Biochemist: The target is the protein ApaG, with this sequence: MINAPRVCVQIQSFYVESQSEPDEERFVFAYTVTVRNLGRHEVQLLGRYWLITNGNGRQTEVQGEGVVGEQPIIEPGGEFQYTSGAVMETPLGTMEGHYHMVDHQSKAFQVPIPVFRLAIPSLIH

The starting design is a 65-residue minibinder: SEEEEQKILRELFLLLMKLYLENARKKGKKPAEFPIGMLSNKNSGESFEERKEKLKKYIEEVFKQ

The predicted pose of the binder on its target:
Amino acid sequence: MINAPRVCVQIQSFYVESQSEPDEERFVFAYTVTVRNLGRHEVQLLGRYWLITNGNGRQTEVQGEGVVGEQPIIEPGGEFQYTSGAVMETPLGTMEGHYHMVDHQSKAFQVPIPVFRLAIPSLIH
Amino acid sequence: SEEEEQKILRELFLLLMKLYLENARKKGKKPAEFPIGMLSNKNSGESFEERKEKLKKYIEEVFKQ
């Protein structure tokens, strides 16, 4: 169906050394998400789900309405970009999940967030 | 300038991260994700002043406990 929603998710992440305390097993990362609407109709982001996996295998689930206090309507050809943060117990871990969205006819759909790594700079090689 | 505005927003976001983590530690919590964040210039026409005010409100809420 050529009018089905088409939404693309891109992520960049960065280690935040100034807020991290390795001696306390605290590794803070910022991540910037770009959500692009490649379809012909508006979509609205309603909620998020994250599965956060630390390097020790411990997992934490996060579920919430919106992102950064917003439920943006993303116009055709438009995008919505935000930066938020995650706190890991280990210097390496992953995040993955999905967004809950509705299309222009109020039909619900999910957009997968492909898994990405969170790693301190010394482990990125 | 736009570069200076982005620097201000990043500094406010970093301050908010610091305050959030300090408050969580006082309460014995270990949060995995920040429920708040920073919007970029690419969004829906929100002005620099509106974005700054949102971050300031989040900082105030953390201080109110």

How does it sit on the target?

Structural biologist: The structures and binding effects here are all predicted, not measured. The binder has two helices joined by a long loop. That loop follows a target strand, with binder A32, F34 and M38 making backbone hydrogen bonds to target V87, G85 and T83. The first helix rests F13 on target S84. Binder R25, E33 and K54 form salt bridges with target E21, R48 and E70, respectively. Like charges also meet: binder R25 lies near target R26, and binder E46 near target E70.

Biochemist: What does the first step, F34K/G37V/L39F, do?

Structural biologist: The design is about as likely to bind, by the model, so the start stays. Lysine gives up F34's hold on target V28 and S84 through V87, while V37 only grazes target T83. The binder shifts, with F39 pairing with target T83's backbone and P31 resting on target V87, which may compensate.

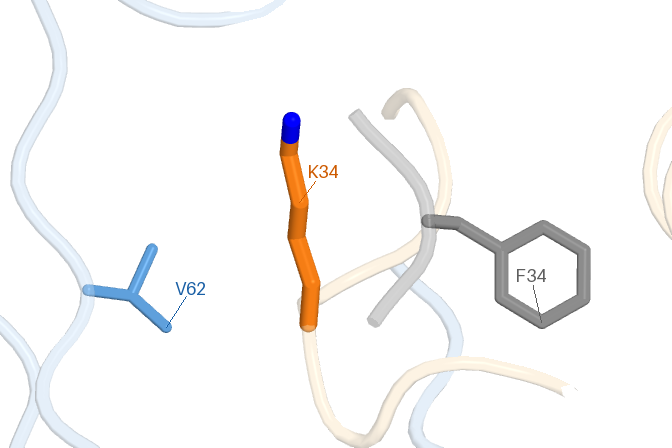
Binder change F34K near target V62, with the old binder laid onto the new pose, the old side chain gray, the new one orange and the target residue blue. Only one of the repeated predictions is pictured each time, with dashes for its possible hydrogen bonds; the discussion ignores those that don't recur across predictions.

Biochemist: What about L21I/G37S?

Structural biologist: Binding becomes less likely, by the model, and the pair is dropped. Beforehand, binder L21 leans on target R26, and G37 skims target V68, T83 and S84. The variant cannot be placed reliably, so its contacts offer no explanation.

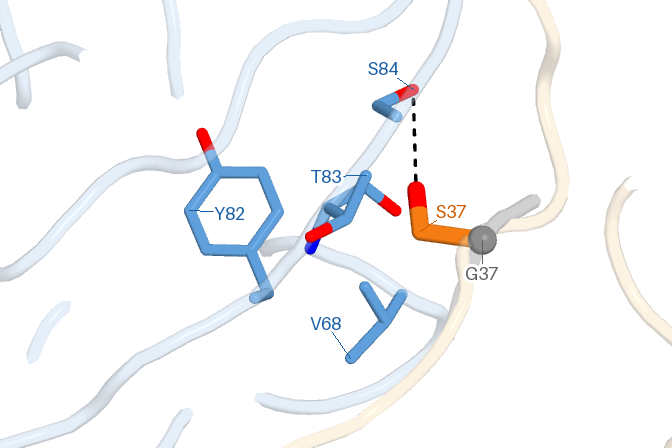
Binder change G37S with target V68, Y82, T83 and S84.

Biochemist: And M38F/N43S?

Structural biologist: The modelled interface holds about level, and neither change is kept. F38 retains the backbone bond to target T83 and adds packing there. The shorter S43 loses asparagine's contacts with target F80 and Q81, so gain and loss may cancel.

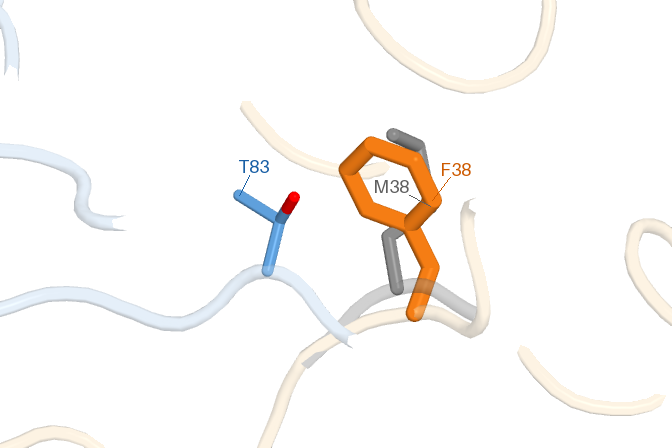
Binder change M38F beside target T83.

Biochemist: How does F34H/S40L fare?

Structural biologist: It is less likely to bind, by the model, so the start stands. A more polar ring replaces the one lying on target V28 and G85 through V87, and leucine lacks the hydroxyl of S40, which hydrogen-bonds to target Q81. Either could matter, but there is no dependable pose to judge from.

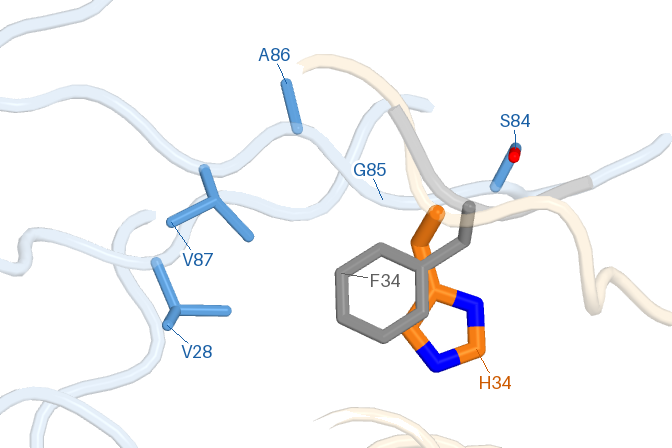
Binder change F34H with target V28 and S84 through V87.

Biochemist: What happens with F34M/I36E?

Structural biologist: The modelled interface deteriorates, and both are discarded. Each original residue hydrogen-bonds through its backbone to target S84. A charge at binder position 36 might be costly so near the strand, though the variant's placement is too uncertain to tell.

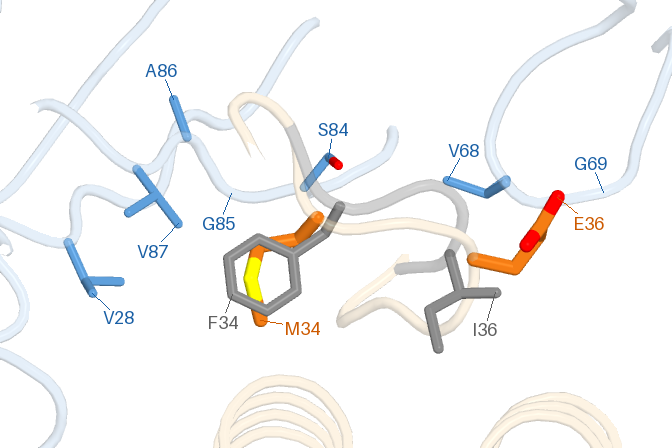
Binder changes F34M/I36E with target V28, V68, G69 and S84 through V87.

Biochemist: Where does L21W/K42Q lead?

Structural biologist: To little change in the modelled interface, leaving the start as the best design so far. The larger W21 reaches target A86 and V87 as well as R26, while binder F34 loses its packing on target V28 and V87. That looks like an even trade. Binder Q42 merely brushes target E79 and Q81.

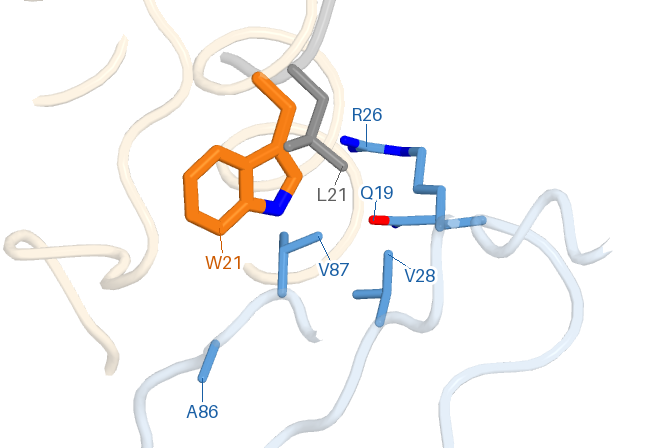
Binder change L21W with target Q19, R26, V28, A86 and V87.

Biochemist: What does L39I/E46Y do?

Structural biologist: The modelled interface improves greatly, making this the best design so far. Binder E46 holds a negative charge beside target E70, whereas tyrosine hydrogen-bonds to that glutamate and packs against it and target F80. Binder I39 keeps leucine's contact with F80 and also reaches E70. Replacing repulsion with a hydrogen bond is a plausible cause, but the two changes are not separated.

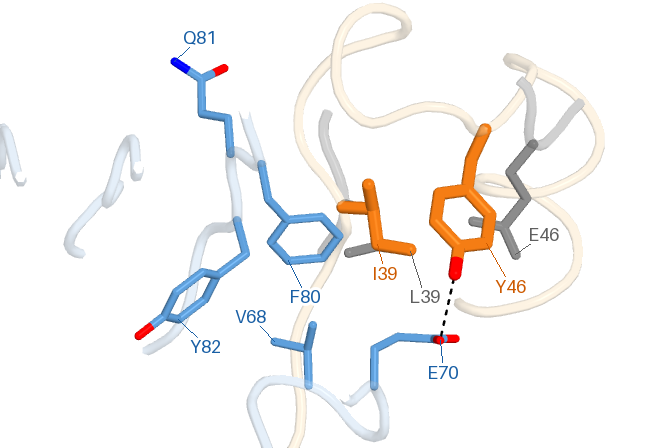
Binder changes L39I/E46Y with target V68, E70 and F80 through Y82.

Biochemist: From that design, how does F13I/P35I fare?

Structural biologist: It is far less likely to bind, by the model, and is set aside. Binder F13 covers target T83 and S84, but isoleucine hardly reaches T83. Although I35 gains packing on target V68, binder I36 and M38 lose their backbone bonds to the strand. The aromatic ring, proline's rigidity or both may help seat the loop.

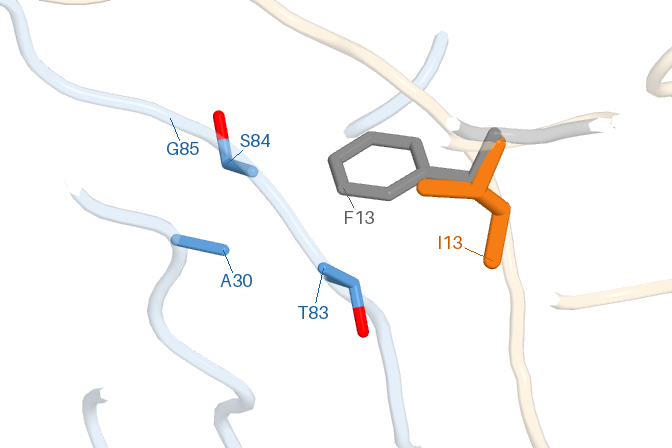
Binder change F13I with target A30, T83, S84 and G85.

Biochemist: And R25D/Y46L?

Structural biologist: This step makes the modelled interface deteriorate, so it is not carried forward. Reversing the charge at binder position 25 swaps a salt bridge with target E21 for one with target R26. Leucine's side chain cannot hydrogen-bond to target E70 and loses tyrosine's packing on target F80, which may be the greater cost.

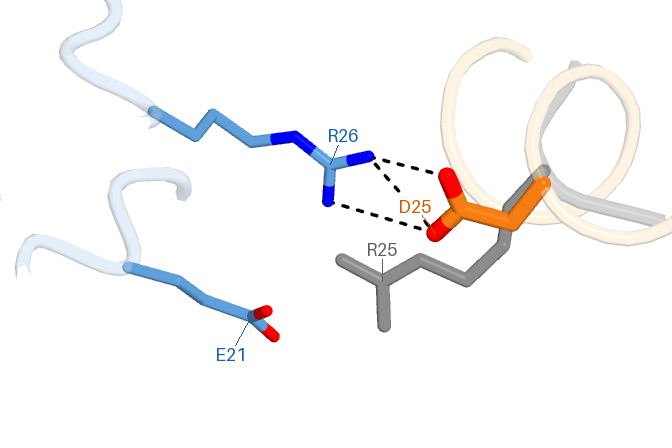
Binder change R25D with target E21 and R26.

Biochemist: What comes of F34L/Y46R?

Structural biologist: The design is more likely to bind, by the model, and becomes the best so far. Binder R46 forms a salt bridge with target E70, and a full positive charge plausibly suits that carboxylate better than a hydroxyl does. L34 keeps the backbone bonds to target S84 and G85 but no longer packs on target V87. Binder L21 now covers V87, and M17 meets target V28. Either change could contribute.

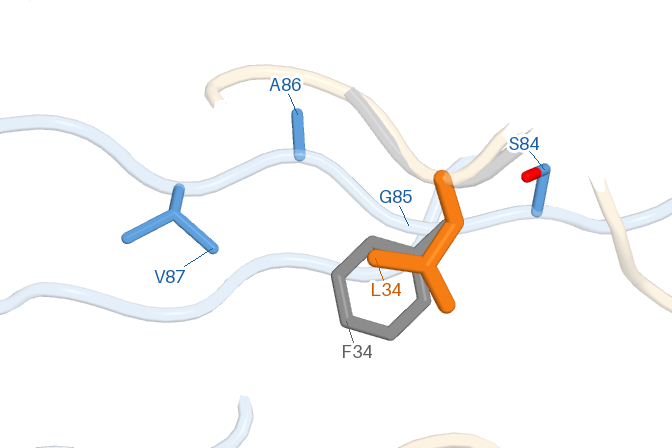
Binder change F34L with target S84 through V87.

Biochemist: Building on that, what about R25H/N41Y?

Structural biologist: The modelled interface deteriorates sharply, and neither change stays. Histidine, shorter and mostly neutral, loses R25's salt bridge to target E21. Tyrosine loses N41's hydrogen bonds to target E79 and Q81, where a compact amide seems to fit. Neither newcomer finds a lasting contact.

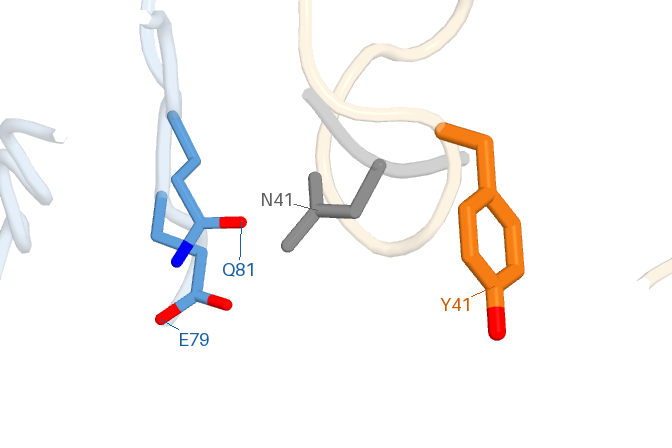
Binder change N41Y with target E79 and Q81.

Biochemist: How does L14R/R46L turn out?

Structural biologist: By the model, binding is much less likely, so the pair is rejected. L46 scarcely meets target E70, and the salt bridge is gone. R14 loses leucine's backbone bond to target Q19, while binder M17 and L21 come away from target V28 and V87. Both the loop and the first helix appear to suffer.

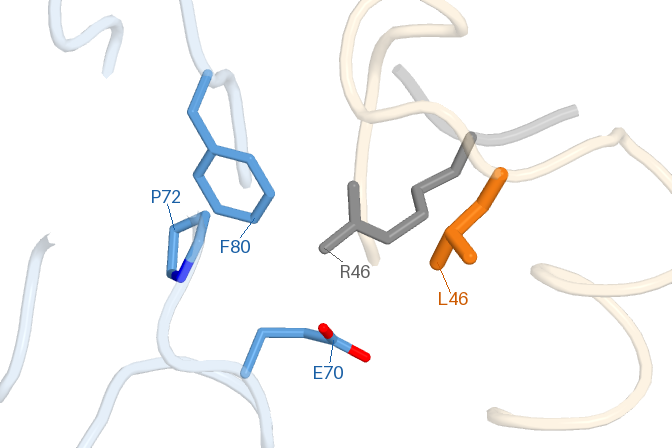
Binder change R46L with target E70, P72 and F80.

Biochemist: What is the effect of K18S/A32E/M38Q?

Structural biologist: A large deterioration in the modelled interface, so none is kept. Locally, much survives: S18 hydrogen-bonds to target Q19, E32 keeps alanine's contacts with target T60 and V87, and Q38 holds the backbone bond to target T83, though not the packing. Elsewhere, binder L14, L21 and N41 lose contacts with target Q19, V87 and E79. These scattered losses single out no one change.

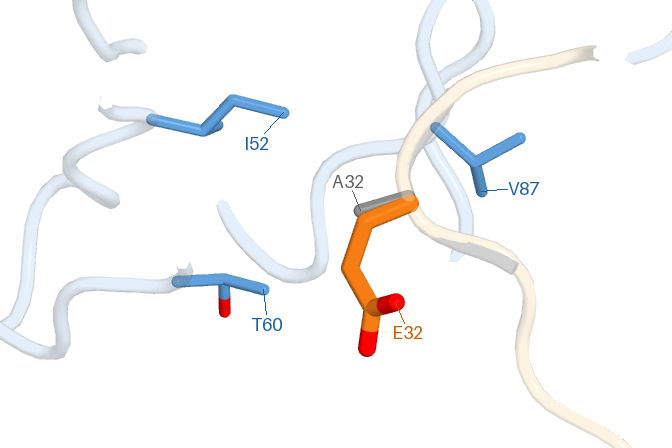
Binder change A32E with target I52, T60 and V87.

Biochemist: And R10M/S40T/F63L?

Structural biologist: The modelled interface improves, giving a new best design so far. Binder R10 has no stable partner, whereas methionine lies against target F14. Nearby, binder F13 and L14 gain packing on target A30 and V16. T40 preserves serine's contacts with target Q81 through T83, and binder position 63 stays out of steady contact. A longer hydrophobic face on the helix is a likely explanation, although R10M is not isolated.

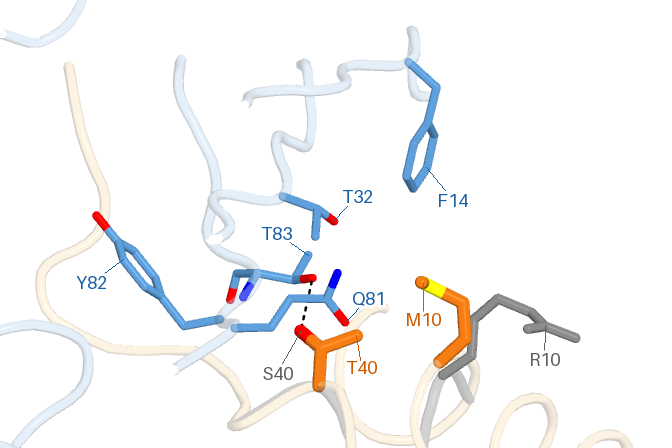
Binder changes S40T/R10M with target F14, T32 and Q81 through T83.

Biochemist: From there, what does F13Q/S44Y do?

Structural biologist: It leaves the design far less likely to bind, by the model, and is dropped. Polar Q13 loses the ring's packing on target A30, T83 and S84, and binder M10 and L14 lose their contacts too. Y44 still meets target F80 and adds P72, but gives up serine's hydrogen bond to target Q81's backbone.

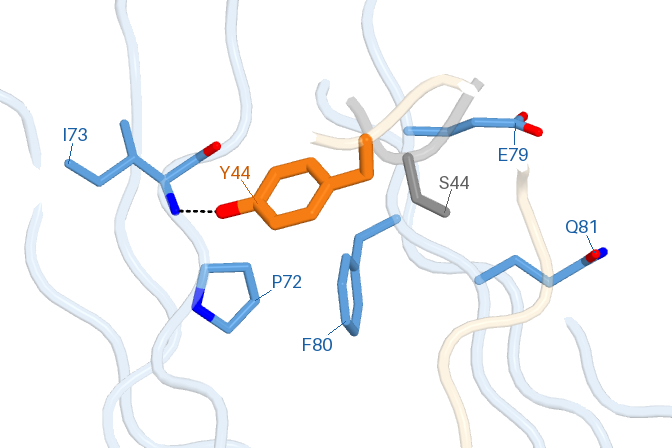
Binder change S44Y with target P72, I73 and E79 through Q81.

Biochemist: What happens with F13I/K18S?

Structural biologist: The modelled interface deteriorates markedly, so the best design so far stands. I13 makes none of phenylalanine's contacts, S18 only grazes target Q19 where lysine packs and hydrogen-bonds, and binder M10 and L14 again disengage. This suggests that position 13 needs the ring's size and shape as well as its hydrophobicity.

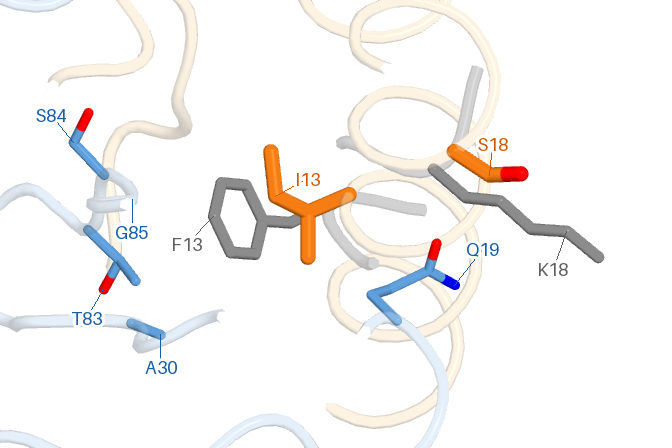
Binder changes F13I/K18S with target Q19, A30 and T83 through G85.

Biochemist: Which design is best overall?

Structural biologist: The one carrying R10M/F34L/L39I/S40T/E46R/F63L. By the model, it is far more likely to bind than the start, and its interface is predicted with confidence. Its sequence is: SEEEEQKILMELFLLLMKLYLENARKKGKKPAELPIGMITNKNSGRSFEERKEKLKKYIEEVLKQ

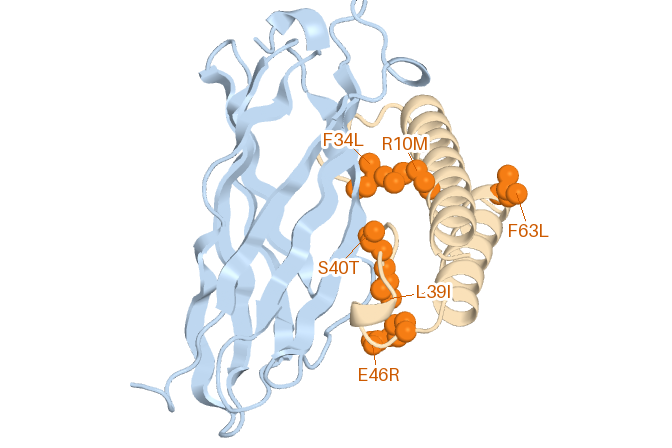
The whole final complex, with the target pale blue, the binder pale orange and side chains that differ from the start as orange spheres.

Biochemist: So what does this target want from a binder?

Structural biologist: The predictions favor a loop that pairs its backbone with the target strand from Q81 to V87, through binder positions 32, 34, 38 and 40. Side-chain preferences are inferences, since every step combines changes. Binder position 46 does best with a partner for target E70, either arginine or a hydrogen-bonding tyrosine, with isoleucine at 39 packing alongside. Leucine or phenylalanine suits binder position 34, and small polar residues suit 40, 41 and 44.

On the first helix, the predictions favor a hydrophobic face of M10, F13, L14, M17 and L21 over target F14, V16, V28, A30 and V87, with binder K18 beside target Q19. They also favor keeping the salt bridges from binder R25, E33 and K54. In the binder, they argue against glutamate or leucine at 46, losing the ring at 13, shortening 18 to serine, and putting bulky residues in place of the loop's small hydrogen-bonding ones.